# Fitting a nanobody to a fungal HPt domain

The target is a fungal HPt domain-containing protein: MTTFDQLLDMDDEDDHGFSFSIVSNYFEQAEATFKEMDTALNKGDLSELSRLGHFLKGSSAAIGLSKVKKTCERIQNIGNRQDGEERLTEAEALKRIESLLEQVKEEYAEAEAHLKSIYEEAR

The starting binder is a nanobody (VHH): QVQLQESGGGLVQPGGSLRLSCAASGDFLFLIGVGWYRQAPGHQRELVAVKDYSGNTYYTESVKGRFTISRDNARKMVYLQMNSLKPEDTAVYYCNAGVLRLIDGTLRIEEYWGQGTQVTVSS

Backbone model:
């Protein structure tokens, strides 16, 4: 049973209001978080990027968005100047996070469209 | 583990104001609903205010128009603004929250309570 299926199971029969309100709040938080990541990237603030990556990783896991979760986890680790076993300079870390931030925004957009279509079909 | 910690209680004269704060910390992803309860000596604990994830609020009749519940999801904070305080508002105030957690691949909704903060309204 997928994590998203578990969320749907918390709804009352024939009413997806609870799961939809959780998913809708996730969309708002994720979009706000991407803006905060843009700001942190412009400032070169790796510590903040790591914190934001950790936050969005957790909320994405709860919704069942595994691609977004995995990319956020890389952002979190690279914000600590670590990519796998590789230790990074600040410049290397910022450059990789810039690329990953574009990637995660694309992964998020795909997931958002998919989740919205699920709730539209359930109407 | 999730912890809720209240602050902002104290001694105040009738007609005064206090703002209670509740900081949520620990391993959780979303606050589902948040609330404030109170218990005066010799009385059962009673609901004061609730705010759900969608922003809907409920207040017990004796505090309507005087108390305002609010939340800051980014800071994981819950607040109770208490105005026009009366001696009848004297109680220990408890923060309550339902949280969504992902534990070993399973979503769970868990309820947590703070330790309480004393509010005393007397001349």
């Amino acid at each position: 049973m997928t994590t998203f299926d578990q969320l749907l199971d918390m709804d009352d029969e024939d009413d997806h209001g609870f799961s939809f309100s959780i998913v809708s709040n996730y969309f708002e938080q994720a979009e706000a978080t991407f803006k905060e990541m843009d700001t942190a990237l412009n400032k070169g603030d790796l510590s903040e990027l790591s914190r934001l990556g950790h936050f969005l990783k957790g909320s994405s896991a709860a919704i069942g968005l595994s691609k977004v979760k995995k990319t956020c986890e890389r952002i979190q680790n690279i914000g600590n100047r670590q990519d796998g076993e590789e230790r990074l300079t600040e410049a290397e870390a910022l450059k990789r996070i810039e690329s990953l931030l574009e990637q995660v925004k694309e992964e998020y957009a795909e997931a958002e469209a998919h989740l919205k279509s699920i709730y539209e079909e359930a109407r | 583990q999730v912890q809720l910690q209240e602050s902002g209680g104290g001694l105040v004269q009738p007609g005064g104001s206090l703002r209670l704060s509740c900081a949520a910390s620990g391993d959780f992803l979303f606050l589902i609903g948040v609330g404030w309860y109170r218990q005066a000596p010799g009385h059962q604990r009673e609901l004061v205010a609730v705010k759900d994830y969608s922003g809907n609020t409920y207040y017990t009749e004796s505090v309507k128009g005087r108390f305002t519940i609010s939340r800051d999801n980014a800071r994981k904070m819950v607040y109770l603004q208490m105005n026009s305080l009366k001696p009848e508002d004297t109680a220990v105030y408890y923060c309550n929250a339902g949280v969504l957690r992902l534990i070993d691949g399973t979503l769970r909704i868990e309820e947590y309570w703070g330790q309480g903060t004393q509010v005393t309204v007397s001349s």

The site lies across the target's helices. The nanobody's CDR1 loop covers target Phe18, Ile22, Tyr26 and the small residues around Gly58, CDR2 reaches target Ser21, and CDR3 rests against target Thr3, Gln6, Leu7 and Met10. Numbering runs sequentially along each chain and follows no antibody scheme.

Every structure and outcome here is a model's prediction, plausible but unverified by experiment. Each variant is made from the best design so far, the incumbent, and compared with it.

## 1. L29G/L107F

Leu29 in CDR1 rests on target Gly58 and Ala62. Leu107 in CDR3 sits among target Thr3, Gln6, Leu7, Met10 and Ala62, its backbone hydrogen-bonded to that glutamine. What happens when one leucine loses its side chain and the other becomes aromatic?

The variant is predicted to bind far worse and is dropped. The model cannot place it reliably, so either a loosened CDR1 or crowding at 107 could be responsible.

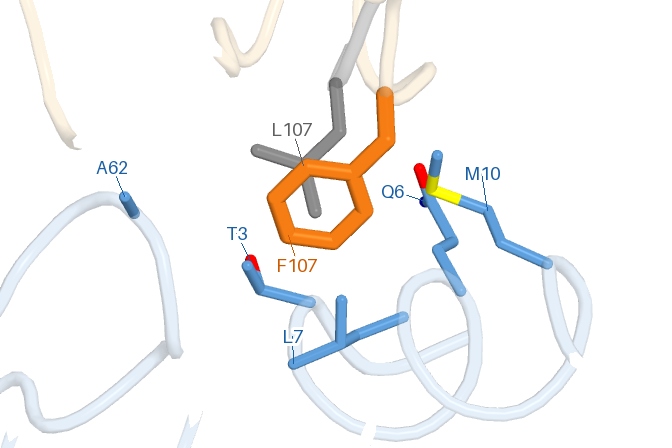
L107F beside target Thr3, Gln6, Leu7, Met10 and Ala62, with the old side chain gray, the new one orange and target residues blue. These views use one predicted model apiece and draw its polar contacts as dashes; some don't hold up in repeat predictions, and the text doesn't count them.

## 2. F28W

Phe28 in CDR1 makes no lasting contact with the target. Does a larger ring matter there?

The variant comes out ahead in the prediction and becomes the incumbent. Trp28 grazes target Phe55, and the binder's Tyr53 gains contact with target Gly17. The indole's longer reach probably brings a nonpolar surface within range.

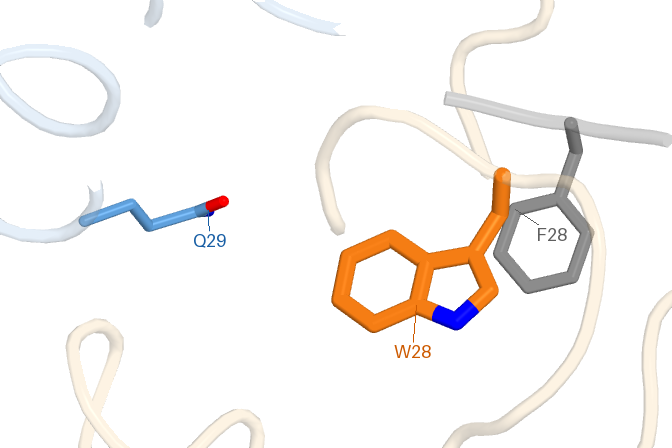
F28W, shown with target Gln29.

## 3. L100F/I109N

In CDR3, Leu100 touches target Met10, and Ile109 touches target Phe18. How does a ring at the first position combine with an amide at the second?

Predicted binding is worse, and the incumbent stays. Phe100 spreads across target Leu7, Met10, Phe18 and Ile22, while Asn109 loses steady contact. A short polar side chain may suit 109 poorly, though the changes cannot be judged separately.

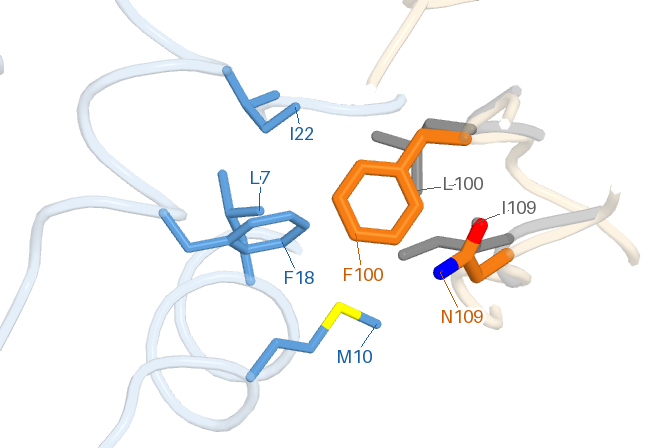
L100F/I109N with target Leu7, Met10, Phe18 and Ile22.

## 4. I32M/L107M

Ile32 in CDR1 lies against target Phe18 and Ile22, and Leu107 occupies its niche by target Leu7 and Met10. Can methionine stand in for both?

This pair falls far behind in the prediction and is discarded, with no dependable placement on the target. Methionine is also hydrophobic, which suggests that branched shape matters at one or both positions.

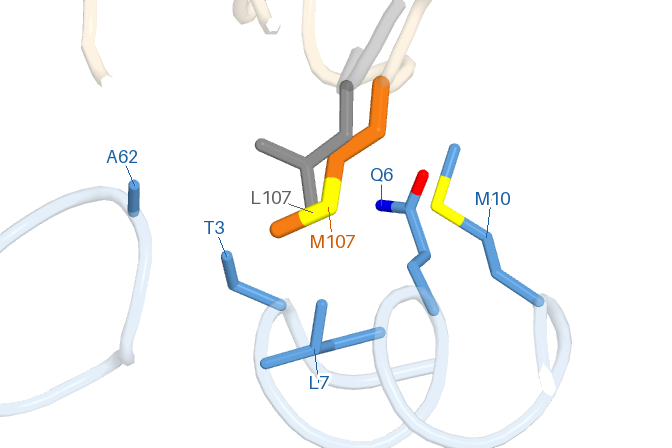
L107M among target Thr3, Gln6, Leu7, Met10 and Ala62.

## 5. L29A/N56A

Leu29 still meets target Gly58 and Ala62, whereas Asn56 in CDR2 has no regular partner. What comes of trimming both to alanine?

The result is predicted to bind better, and both changes are carried forward. Ala29 lightly brushes target Gln29, Phe55, Gly58, Ser59 and Ala62, while Ala56 remains unengaged. Trp28 settles onto target Phe55 and framework Lys76 forms a salt bridge with target Glu36, although Tyr53 leaves target Gly17 and Ile109 eases off target Phe18. A smaller residue at 29 may let CDR1 sit closer to the helix.

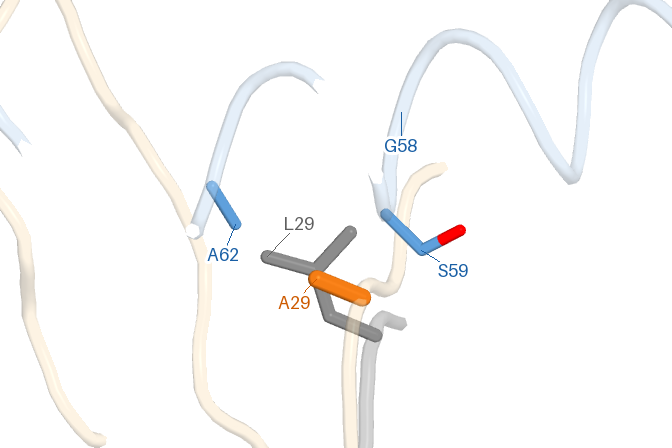
L29A against target Gly58, Ser59 and Ala62.

## 6. I32W/I109T

Ile32 contacts target Phe18 and Ile22, and Ile109 now only skims that phenylalanine. What if the first grows and the second becomes small and polar?

The prediction puts this variant behind the incumbent. Trp32 keeps target Phe18 but loses Ile22, and Thr109 holds no steady contact. Tyr53 picks up target Gly17 and Ser21, while Lys76 loses its salt bridge. Either bulk at 32 or lost nonpolar surface at 109 could explain the setback.

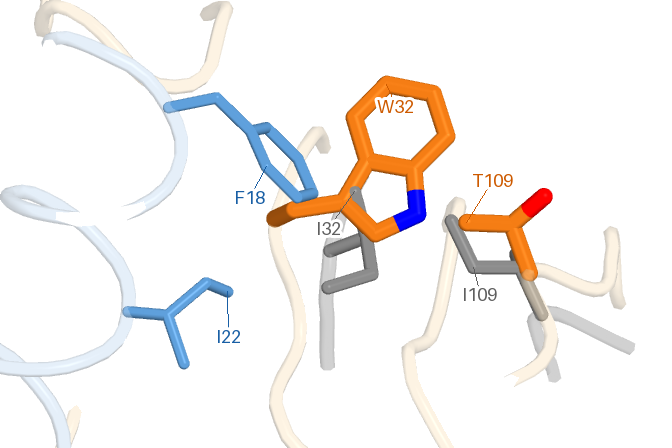
I32W/I109T beside target Phe18 and Ile22.

## 7. A29H/F30I

Ala29 lies lightly against the target helix around Gly58. Its neighbour Phe30 nestles among target Ile22, Asn25, Tyr26, Gln29, Ser59, Ala62 and Ile63. Can CDR1 gain a ring at 29 and give one up at 30?

Binding is expected to be far worse, so neither change is kept. No trustworthy arrangement emerges. Histidine may crowd the helix, or isoleucine may underfill the space that held the phenyl ring.

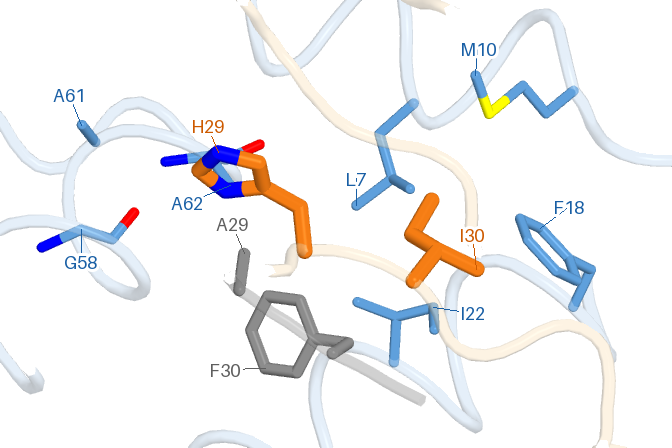
A29H/F30I laid onto the earlier design's pose, with target residues including Phe18, Ile22, Gly58 and Ala62.

## 8. Y53M/T106L

Tyr53 in CDR2 leans on target Phe18, and Thr106 in CDR3 just reaches target Gln6. How do two nonpolar replacements fare?

They come out behind in the prediction and are set aside. Met53 shifts to target Ser21, Ile22 and Asn25, while Leu106 still only grazes target Gln6. Ile109 regains its hold on target Phe18, but framework Asn73 leaves target Asn25 and the Lys76 salt bridge disappears. Losing the aromatic pairing at 53 may be part of the cost.

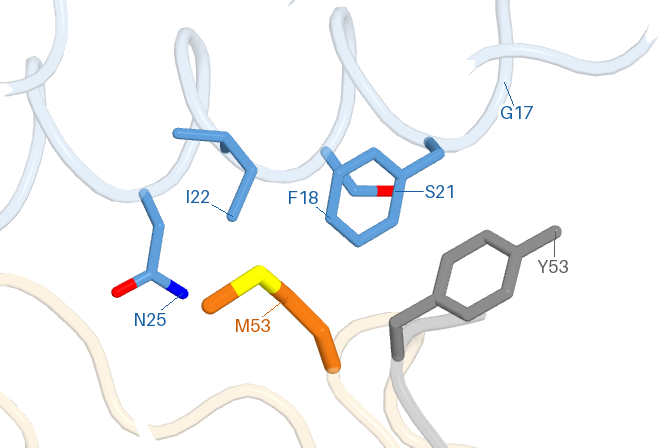
Y53M with target Gly17, Phe18, Ser21, Ile22 and Asn25.

## 9. D27T

Asp27 in CDR1 forms a hydrogen bond with target His54. Will threonine, polar but uncharged, serve in its place?

This single change is predicted to make binding far worse, so aspartate stays. Thr27 scarcely reaches target His54 and the Lys76 salt bridge goes, although Trp28 adds contact with target Gly58. The carboxylate's reach and charge probably suit the histidine better than a short hydroxyl does.

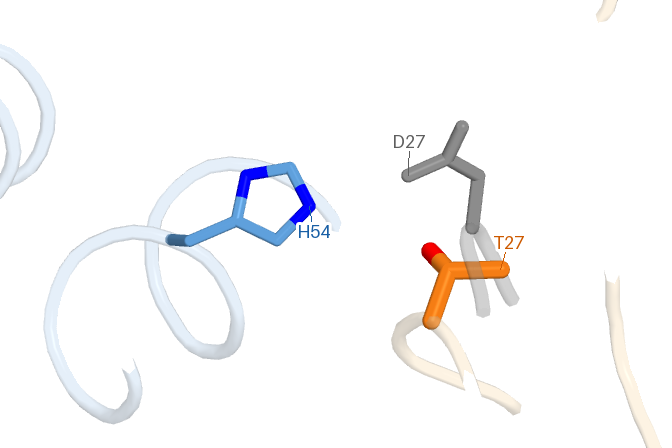
D27T next to target His54.

## 10. D27L/L102W/L107F

Asp27 bonds to target His54, Leu102 in CDR3 covers target Ala61 and Ala62, and Leu107 spans from target Thr3 to Ala62. What does more hydrophobic bulk at all three achieve?

The variant lands far behind the incumbent in the prediction. Leu27 merely brushes target Ser59, Trp102 moves to target Thr3 and Gln6, and Phe107 loses target Ala62. The binder's Ala29 and Leu100 gain contacts, but Trp28 leaves target Phe55 and Phe30 leaves target Asn25 and Tyr26. The missing hydrogen bond and larger rings may together displace CDR1.

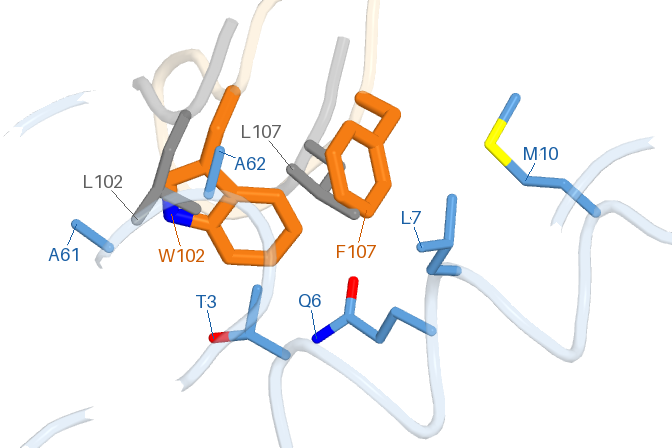
L102W/L107F with target Thr3, Gln6, Leu7, Met10, Ala61 and Ala62.

## 11. L102H

Leu102 lies over target Ala61 and Ala62. Is histidine an equivalent cover?

The variant is predicted to bind worse, and leucine remains. His102 touches the same alanines, while the Lys76 salt bridge is lost. Their methyl groups offer a polar ring no hydrogen bond, so leucine's shape and greasiness are probably the closer match.

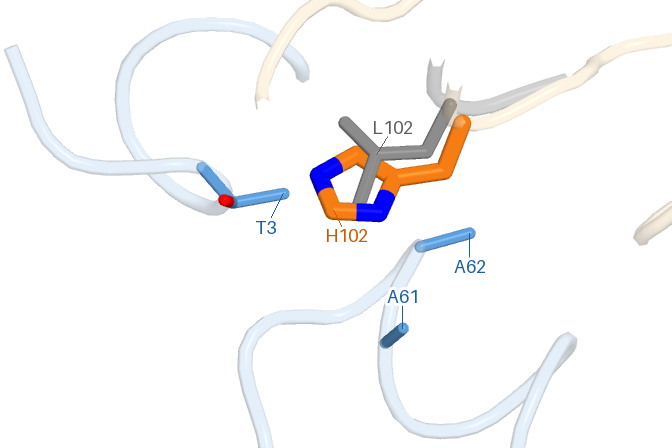
L102H near target Thr3, Ala61 and Ala62.

## 12. Y53F/L107Y

Tyr53 touches target Phe18, and Leu107 is tucked beside target Leu7, Met10 and Ala62. What follows when 53 sheds a hydroxyl and 107 acquires a phenol ring?

Far worse predicted binding follows, and the incumbent stands. The model finds no reliable way to seat this variant. Suspicion falls on 107, since every variant replacing that leucine has fallen far behind, though always alongside other changes.

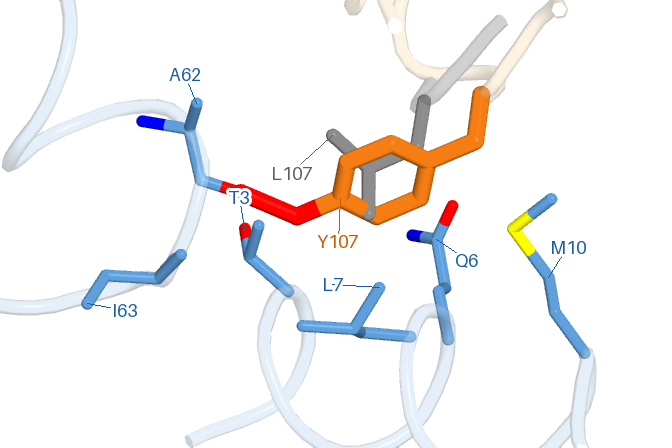
L107Y among target Thr3, Gln6, Leu7, Met10, Ala62 and Ile63.

## 13. L31F/V99I/I109K

Leu31 in CDR1 grazes target Asn25. In CDR3, Val99 has no consistent target contact and Ile109 skims target Phe18. How do a ring, an extra carbon and a positive charge add up?

Together they come out ahead in the prediction, giving a new incumbent. Lys109 lies against target Met10 and Phe18, Phe31 brushes target Ile22 and Asn25, and Ile99 stays unengaged. Tyr53 regains target Gly17 and Asn73 hydrogen-bonds to target Asn25, while Ile32 loses target Ile22 and Lys76 its salt bridge. Lysine's long hydrocarbon stem may reach where asparagine and threonine cannot, but no change is isolated here.

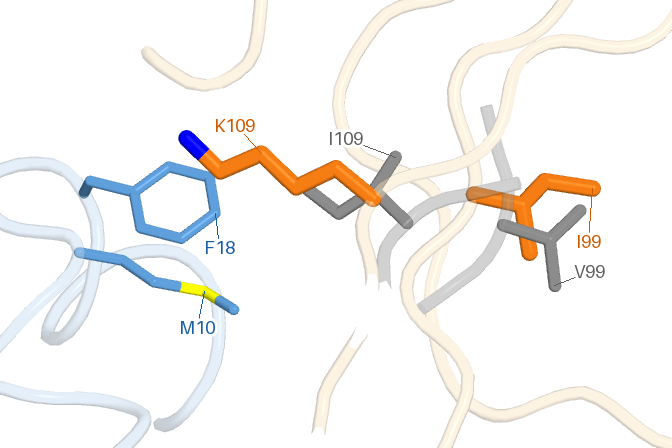
V99I/I109K with target Met10 and Phe18.

## 14. Y53G/L102I

Tyr53 now rests on target Gly17 and Phe18, and Leu102 on target Ala61 and Ala62. What is the effect of removing one side chain and moving the other's branch point?

Modelled binding is worse, and both changes are dropped. Gly53 only just meets target Ser21, and Ile102 keeps target Ala62 but loses Ala61. Thinner packing at either position is a plausible cause.

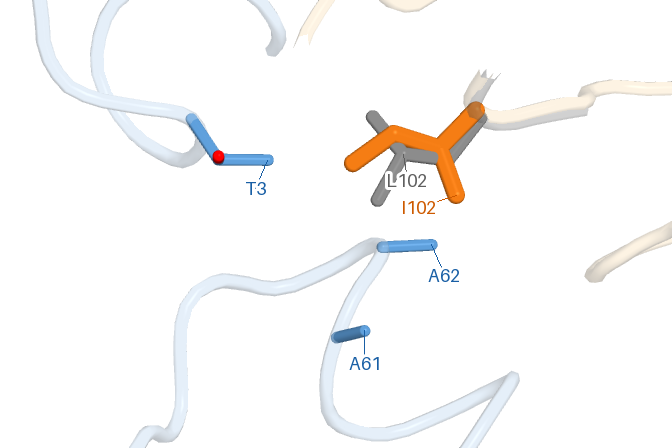
L102I beside target Thr3, Ala61 and Ala62.

## 15. G105N/E110D

In CDR3, Gly105 hydrogen-bonds through its backbone to target Gln6, while Glu110 has no stable target partner. Does adding one side chain and shortening another make a difference?

This variant is predicted to bind better and takes over as incumbent. Asn105 keeps the backbone bond, and Asp110 remains unengaged. Elsewhere, Asp27 recovers its hydrogen bond to target His54, which had lapsed, and Asn73 loses one to target Glu28. Contacts at the changed positions do not explain the gain.

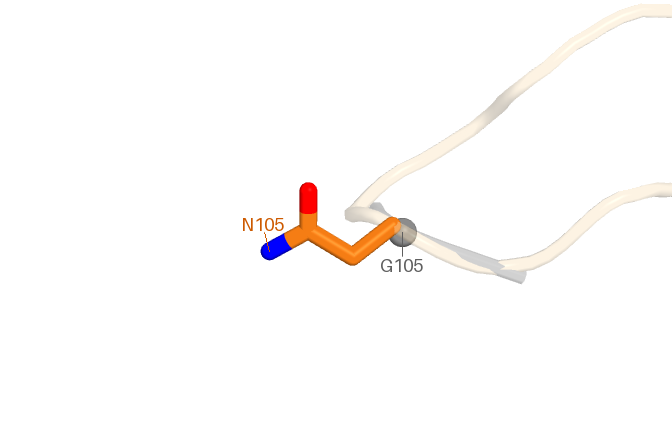
G105N, with no target residue close enough to be drawn.

## What this target wants

The best design overall carries F28W/L29A/L31F/N56A/V99I/G105N/I109K/E110D and is predicted to bind far better than the start: QVQLQESGGGLVQPGGSLRLSCAASGDWAFFIGVGWYRQAPGHQRELVAVKDYSGATYYTESVKGRFTISRDNARKMVYLQMNSLKPEDTAVYYCNAGILRLIDNTLRKDEYWGQGTQVTVSS

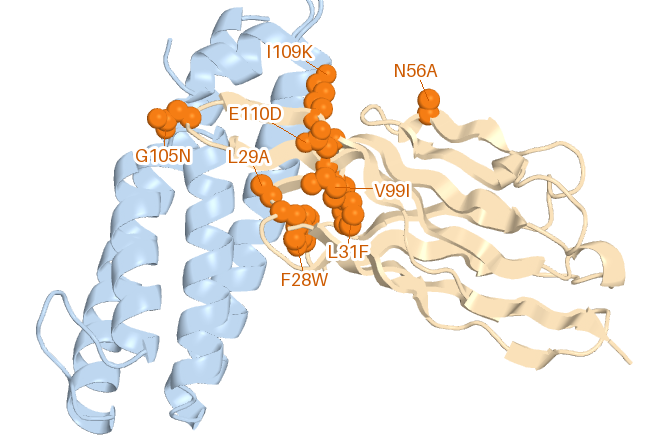
The whole final complex, with the target pale blue, the binder pale orange and side chains that differ from the start as orange spheres.

The final interface is modelled with confidence. In CDR1, the predictions favor aspartate at 27 facing target His54 and tryptophan at 28 on target Phe55, each supported by a single change. Combined changes suggest alanine at 29, phenylalanine at 30 among target Ile22, Tyr26 and Ile63, and isoleucine at 32 on target Phe18.

In CDR3, they favor leucines: 100 on target Met10 and Ile22, 102 over target Ala61 and Ala62, and 107 beside target Leu7 and Met10. The backbones of binder residues 105 and 107 bond to target Gln6. Around target Phe18, an aromatic ring at 53 and a long side chain at 109 appear useful. The framework adds polar contacts, Asn73 with target Asn25 and Lys76 with target Thr33 and Glu36, though that salt bridge comes and goes among the incumbents.

The predictions discourage giving up the carboxylate at 27 or putting histidine at 102. Less directly, they warn against replacing Leu107 or Phe30, placing glycine or histidine at 29, removing the ring at 53, and using short polar residues at 109.